Designing a minibinder against an archaeal VapC toxin

A methionine at the very start of the target's chain lies in the binding site, which also offers nonpolar side chains, exposed backbone and several acidic residues. The target is a VapC family toxin of a type II toxin-antitoxin system from a Euryarchaeota archaeon, and the binder is a 67-residue minibinder. All structures and binding effects here are computed, not measured.

Target sequence: MKTFDSWAWIEYLKGSKAGAIVRAMVESDEVLSTPAVCLAEIKGKYLSEGRDPEDPLRFVKSRTSIIDVDAGVAEEAADLKFDHGLHMVDALVLACARTLAADLVTGDRHFRGIDGVVMLES

Starting binder, the initial working design: GEAERARAAEVLRALESLQERGRPSNMEKMVPQSPKAQRVYEKYSAEGGDLAEAQALVIEEIRRILQ

Predicted complex (target, then binder):
Amino acid sequence: MKTFDSWAWIEYLKGSKAGAIVRAMVESDEVLSTPAVCLAEIKGKYLSEGRDPEDPLRFVKSRTSIIDVDAGVAEEAADLKFDHGLHMVDALVLACARTLAADLVTGDRHFRGIDGVVMLES
Amino acid sequence: GEAERARAAEVLRALESLQERGRPSNMEKMVPQSPKAQRVYEKYSAEGGDLAEAQALVIEEIRRILQ
């Protein structure tokens, strides 16, 4: 089981080399999740580029379970931020993966060396 | 088939983790990825009652189906 952050999704959507690795997971039978906060990041990127985000967001929501930041996830994110020196959004994303006992798939170097993270190369 | 059974097992692991962490709101987000898990969830969610008890019953039923 994997959790995808916005970095992984953006690479998939643009069809990069790292995106091909994400595509293999998307096209598999694996259970996948996306933190709800990552939908904001994906939409924001499309809007900043003057592009329509509707189809990509619909796909992400149809293929994966969207995981909410509830009070428990938020409290765990604070511990992860403190323990690993993460930015708040990165900590929230990792907490969403941890609450599902899933591995986080990302290429964001801030996650390097953290257990339960599958690092992609750009 | 084997793929559906594998998805049900992954969903079960996620539900067990959510239960241990006390995060009931995300449980219903995971079940649609397994038709077996979703059918169990719908059965118990329609009956109402204590939310924590319903979650434990859903997890136990999925566990039983996979054994």

Problem: In the binder, Leu18 on helix 1 rests against target Thr99 and Leu100. Gln33 on helix 2 touches target Val31 and hydrogen-bonds to Ser65 and the Leu32 backbone. What does Leu18Val/Gln33Glu do?

Solution: Predicted affinity decreases sharply, and the variant is dropped. It cannot be placed reliably on the target. Valine's shorter reach or glutamate's lack of a side-chain hydrogen-bond donor could be responsible.

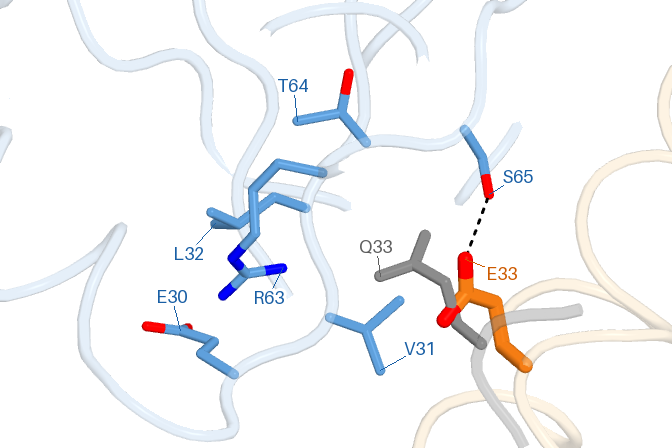
Gln33Glu near target Val31, Leu32 and Ser65, with the old side chain gray, the new one orange and target residues blue. Only one of the repeated predictions is pictured each time, with dashes for its possible hydrogen bonds; the description keeps to bonds found in a majority of the models.

Problem: On binder helix 2, Asn26 hydrogen-bonds to the target's Asp68 backbone, and Met30 lies against target Ser65 and Leu100. How does Asn26Gln/Met30Ile fare?

Solution: The pair is expected to help and enters the working design. Gln26 keeps the backbone bond, touches target Asp68 and Asp70, and hydrogen-bonds to Asp70, while Ile30 meets target Met1. The longer amide may reach the acidic loop better, though neither mutation is tested alone.

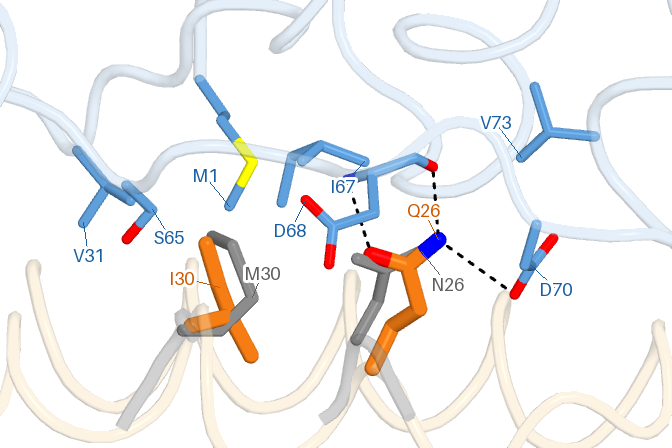
Asn26Gln/Met30Ile with target Met1, Ser65, Asp68 and Asp70.

Problem: Ala14 on binder helix 1 touches target Met1 and Leu100. Arg23, in the following loop, forms a salt bridge with target Glu76 and hydrogen-bonds to Thr99 and the Gly72 backbone. What follows from Ala14Asn/Arg23His?

Solution: This variant is much less likely to bind, by the model. Asn14 bonds to the target's Leu100 backbone and His23 to target Asp70, but the salt bridge disappears. The new bonds probably cannot replace that charge pairing.

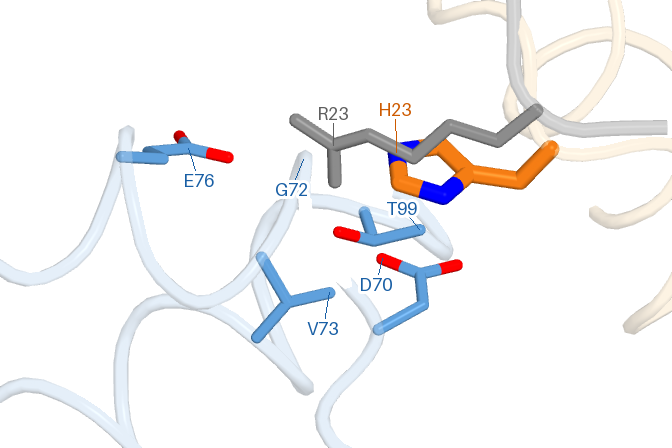
Arg23His among target Asp70, Gly72, Glu76 and Thr99.

Problem: Binder Arg23 pairs with target Glu76, and binder Ile30 contacts target Met1. What about Arg23His/Ile30Leu?

Solution: A weaker binder is expected. His23 again trades target Glu76 for Asp70, while Leu30 touches target Met1 and Leu100. The milder setback suggests that Asn14 carries its own cost in the previous variant, or that Leu30 compensates here.

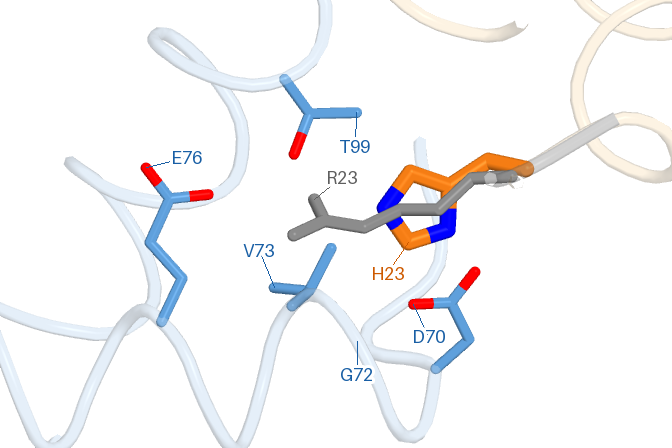
Arg23His beside target Asp70, Gly72, Val73 and Glu76.

Problem: Lys29 on binder helix 2 makes a salt bridge with target Asp68, and its backbone bonds to target Ser65. Does Lys29Asn matter?

Solution: Predicted affinity is essentially unchanged, and the working design keeps lysine. Asn29 preserves the backbone bond and hydrogen-bonds to target Asp68, so a neutral donor seems sufficient here.

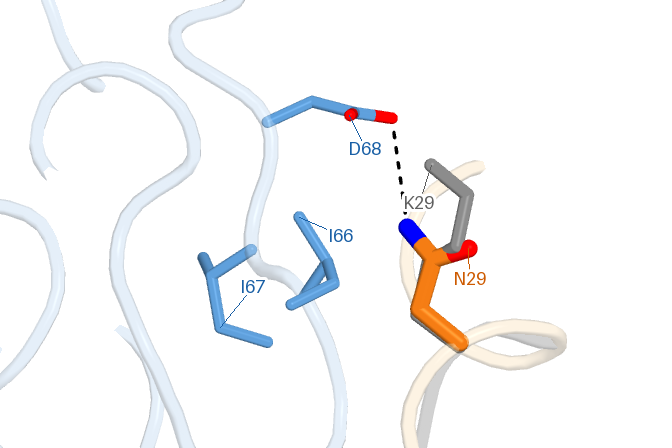
Lys29Asn with target Ile66, Ile67 and Asp68.

Problem: Binder Ala14 sits against target Met1 and Leu100. What happens with Ala14Glu?

Solution: The mutation is expected to hurt badly, and no dependable bound arrangement emerges. A larger, charged side chain probably fits poorly against these nonpolar neighbours.

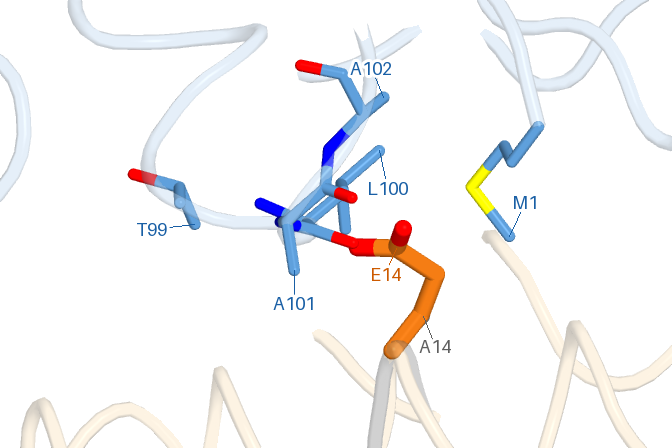
Ala14Glu laid onto the earlier design's pose, near target Met1 and Leu100.

Problem: Binder Gln26 hydrogen-bonds to target Asp68 and Asp70, and binder Gln33 to target Leu32 and Ser65. How does Gln26Phe/Gln33Tyr compare?

Solution: By the model, binding is far less likely. The binder's placement is too uncertain to assign contacts, but swapping both amides for bulky rings plausibly sacrifices hydrogen bonds and crowds helix 2.

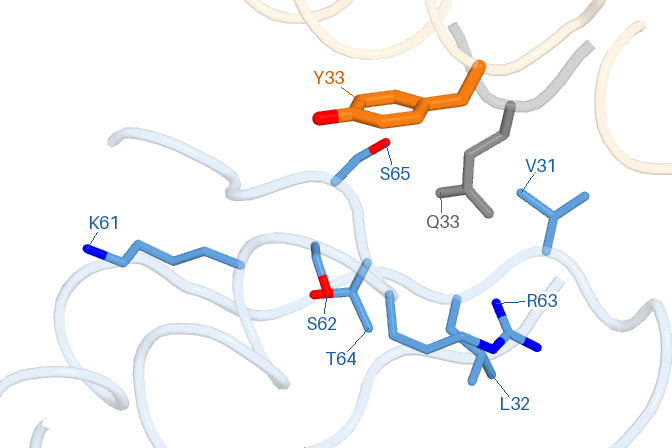
Gln33Tyr near target Val31, Leu32, Arg63 and Ser65.

Problem: Binder Leu18 covers target Thr99 and Leu100, while binder Ile30 meets target Met1. What is the effect of Leu18Asp/Ile30Tyr?

Solution: Predicted affinity decreases steeply, with no trustworthy model of the complex. Burying aspartate against a leucine would be costly, and tyrosine may be too large for its spot.

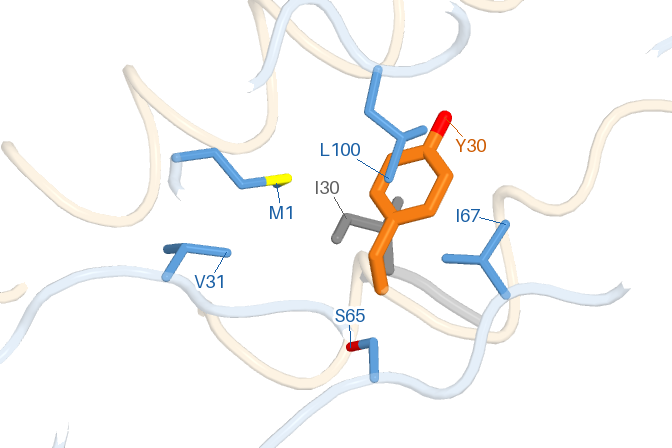
Ile30Tyr among target Met1, Val31, Ile67 and Leu100.

Problem: Arg21 on binder helix 1 bonds to the target's Arg98 backbone and touches Thr99. It shares target Glu76 with binder Arg23. What does Arg21Lys/Arg23Tyr bring?

Solution: It is expected to be a much weaker binder. Lys21 keeps its salt bridge but loses the backbone bond, and Tyr23 merely touches target Gly72. Arginine's ability to combine charge with several hydrogen bonds likely matters in this region.

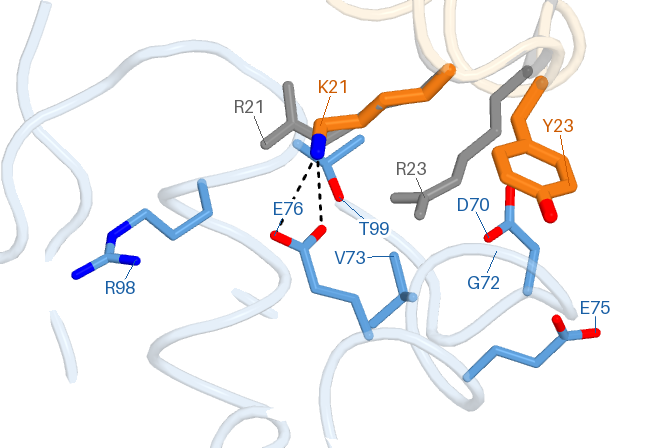
Arg21Lys/Arg23Tyr with target Gly72, Glu76, Arg98 and Thr99.

Problem: Ser17 on binder helix 1 hydrogen-bonds to the target's Thr99 backbone and touches Leu100. Gly48, in a binder loop, has no lasting target contact. How does Ser17Thr/Gly48Thr do?

Solution: The pair is expected to hurt greatly. Thr17 touches target Leu100 and Ala101 but lacks the backbone bond, and Thr48 finds no steady partner. The added methyl at position 17 may misalign the hydroxyl, though the loop mutation could contribute.

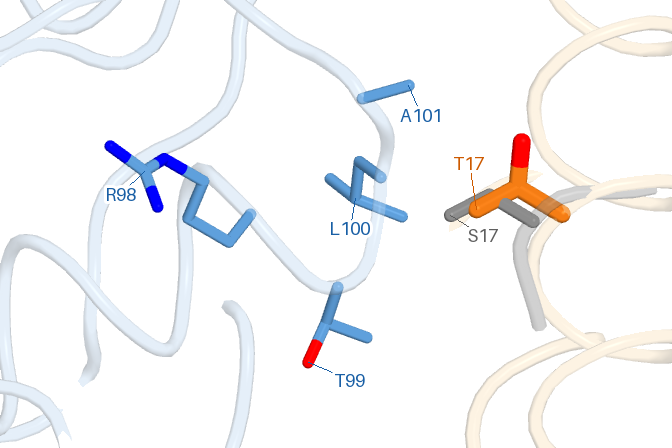
Ser17Thr beside target Thr99, Leu100 and Ala101.

Problem: Binder Ser17 bonds to the target's Thr99 backbone, while Gln19 on the same binder helix makes no regular contact. What comes of Ser17Asn/Gln19Glu?

Solution: Predicted affinity decreases. Asn17 bonds to the backbone of target Arg98 and Thr99, and Glu19 stays unengaged, but binder Arg21 no longer rests on target Thr99. The larger amide may displace its neighbours, or the added charge may disfavor an acidic site.

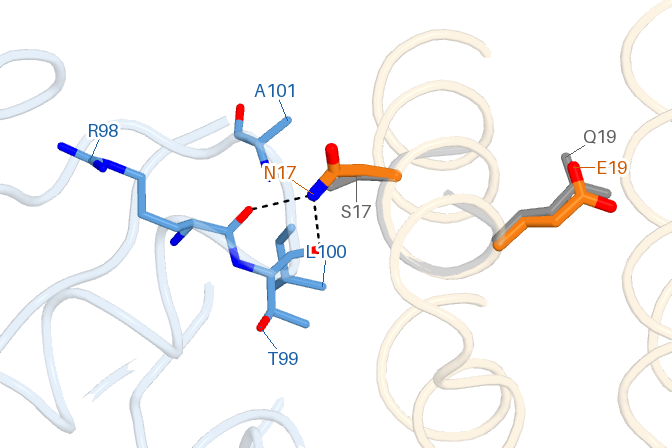
Ser17Asn/Gln19Glu with target Arg98, Thr99, Leu100 and Ala101.

Problem: Glu10 on binder helix 1 bonds to the target's Met1 backbone, touches Met1 and Val31, and lies near Glu30. Binder Gly48 has no steady partner. What does Glu10Gln/Gly48Val change?

Solution: A stronger binder is expected, and both mutations join the working design. Gln10 bonds to the backbone of target Met1, Asp29 and Val31, while Val48 makes no lasting contact. The amide probably relieves repulsion from target Glu30 while adding a donor, although its effect is not isolated.

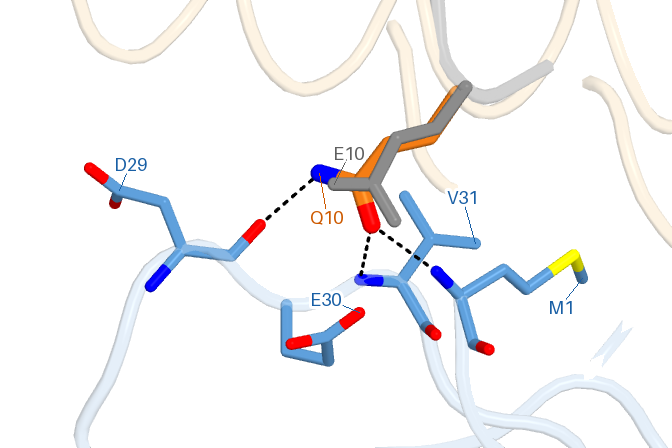
Glu10Gln among target Met1, Asp29, Glu30 and Val31.

Problem: Binder Leu18 touches target Leu100, and binder Arg21 engages target Glu76, Arg98 and Thr99. Where does Leu18Val/Arg21Pro lead?

Solution: The variant is far less likely to bind, by the model, and has no convincing position on the target. Proline cannot supply arginine's salt bridge and may distort helix 1. Valine's share is unknown.

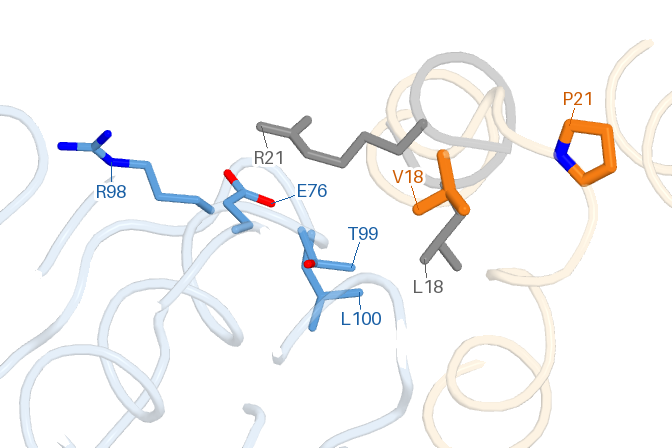
Leu18Val/Arg21Pro laid onto the earlier design's pose, with target Glu76, Arg98, Thr99 and Leu100.

Problem: Binder Arg21 pairs with target Glu76, while binder Gln33 hydrogen-bonds to the target's strands at Leu32 and Ser65. What about Arg21Gln/Gln33Phe?

Solution: A large decrease in affinity is predicted. Gln21 bonds to the target's Thr99 backbone, and binder Arg23 switches from target Glu76 to Asp70. Phe33 lies on target Arg63, Thr64 and Ser65 without hydrogen bonds. Abandoning Glu76 and losing the strand bonds may both count.

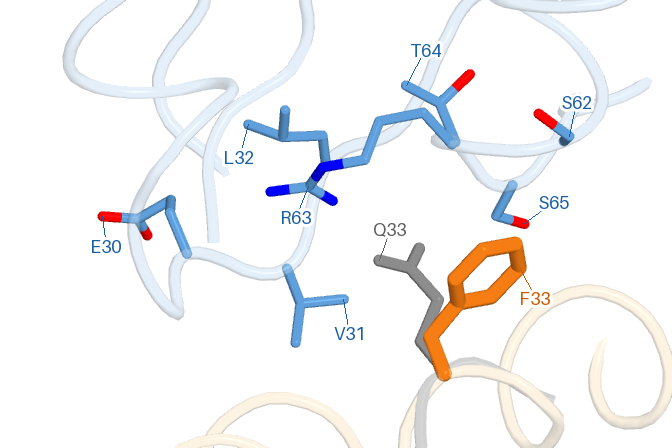
Gln33Phe near target Leu32, Arg63, Thr64 and Ser65.

Problem: Binder Ser17 meets the target's Thr99 backbone and Leu100. How does Ser17Val perform?

Solution: This single mutation is expected to hurt severely. Val17 touches target Leu100 and Ala101 but has no hydroxyl for the backbone bond. Binder Gln10 also loses its bond to target Met1, and binder Ala14 its contact with target Leu100, suggesting that serine helps seat the helix.

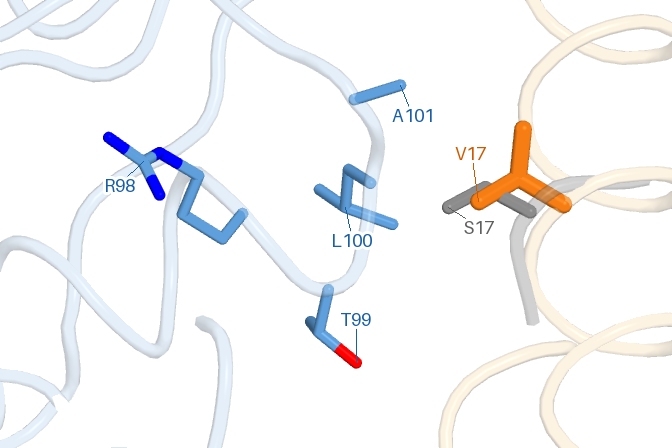
Ser17Val beside target Thr99, Leu100 and Ala101.

Problem: On binder helix 1, Arg7 forms a salt bridge with target Asp29 and touches Val31, while binder Gln10 bonds to the nearby target backbone. What results from Arg7Trp/Gln10Glu?

Solution: Expected binding is much weaker. Trp7 rests on target Asp29 and bonds to its backbone, but the salt bridge is gone. Glu10 again sits near target Glu30 and keeps only the Met1 hydrogen bond. Both mutations probably worsen the charge match with this acidic loop.

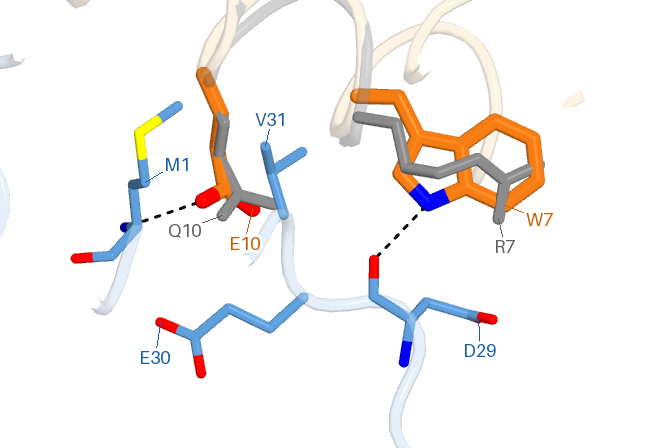
Arg7Trp/Gln10Glu with target Met1, Asp29, Glu30 and Val31.

Problem: Binder Ser17 bonds to target Thr99, and binder Gln33 to target Leu32 and Ser65. What does Ser17Gln/Gln33His do?

Solution: Predicted affinity decreases greatly. His33 retains the hydrogen bonds, whereas Gln17 touches target Leu100 and Ala101 without bonding to the backbone. That points toward position 17, without clearing histidine.

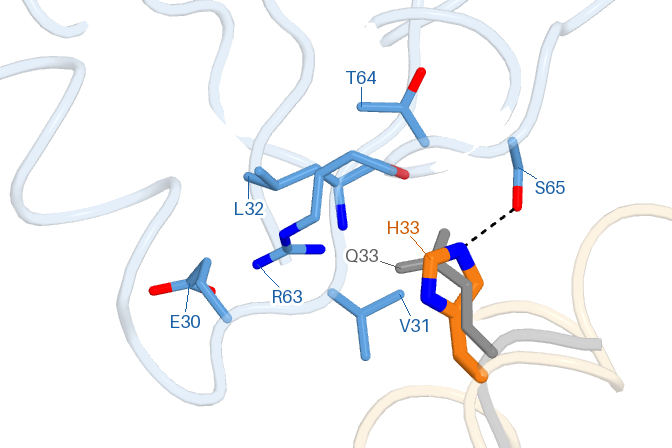
Gln33His near target Val31, Leu32, Thr64 and Ser65.

Problem: Binder Leu18 lies against target Leu100. How does Leu18Ile fare?

Solution: Predicted affinity increases, and the working design takes the mutation. Ile18 keeps that contact and gains a backbone-to-backbone hydrogen bond with target Thr99. Binder Ser17 adds bonds to the backbone of target Arg98 and Ala101, although binder Gln33 loses its bond to target Ser65. The new shape may let helix 1 settle more snugly.

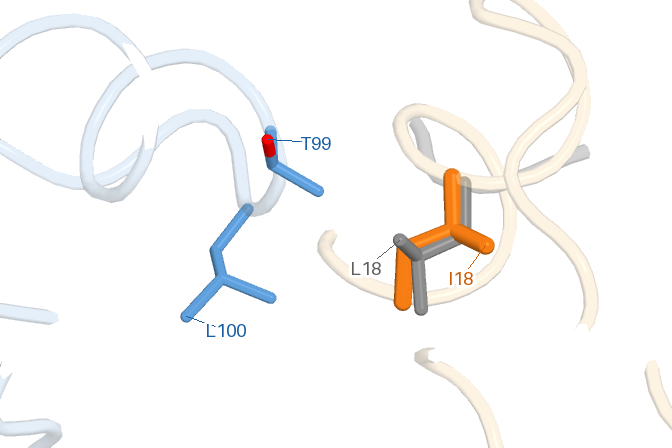
Leu18Ile beside target Thr99 and Leu100.

The best design overall carries Glu10Gln/Leu18Ile/Asn26Gln/Met30Ile/Gly48Val and is expected to be a far stronger binder than the start.

Final sequence: GEAERARAAQVLRALESIQERGRPSQMEKIVPQSPKAQRVYEKYSAEVGDLAEAQALVIEEIRRILQ

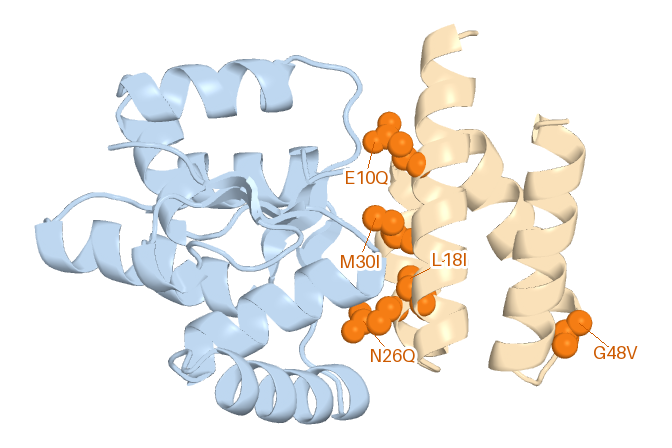
The whole final complex, with the target pale blue, the binder pale orange and side chains that differ from the start as orange spheres.

The predictions favor a helix 1 that fits closely against the target from Arg98 to Ala101. On the binder, that means a small Ala14, a Ser17 able to hydrogen-bond to backbone, and a nonpolar residue at position 18, with isoleucine preferred to leucine. They also favor binder Arg21 and Arg23 facing target Glu76, Arg7 facing target Asp29, and a neutral Gln10 beside target Glu30.

On binder helix 2, the favored set is glutamine at 26 and 33 for hydrogen bonds and isoleucine at 30 for nonpolar contact, while 29 accepts lysine or asparagine. The predictions argue against acidic side chains at binder positions 10, 14 and 18, larger ones at 17, rings at 26, 30 and 33, and replacing the interface arginines. Many of these preferences rest on paired mutations, and those at 14, 17, 18 and 29 have the most direct support.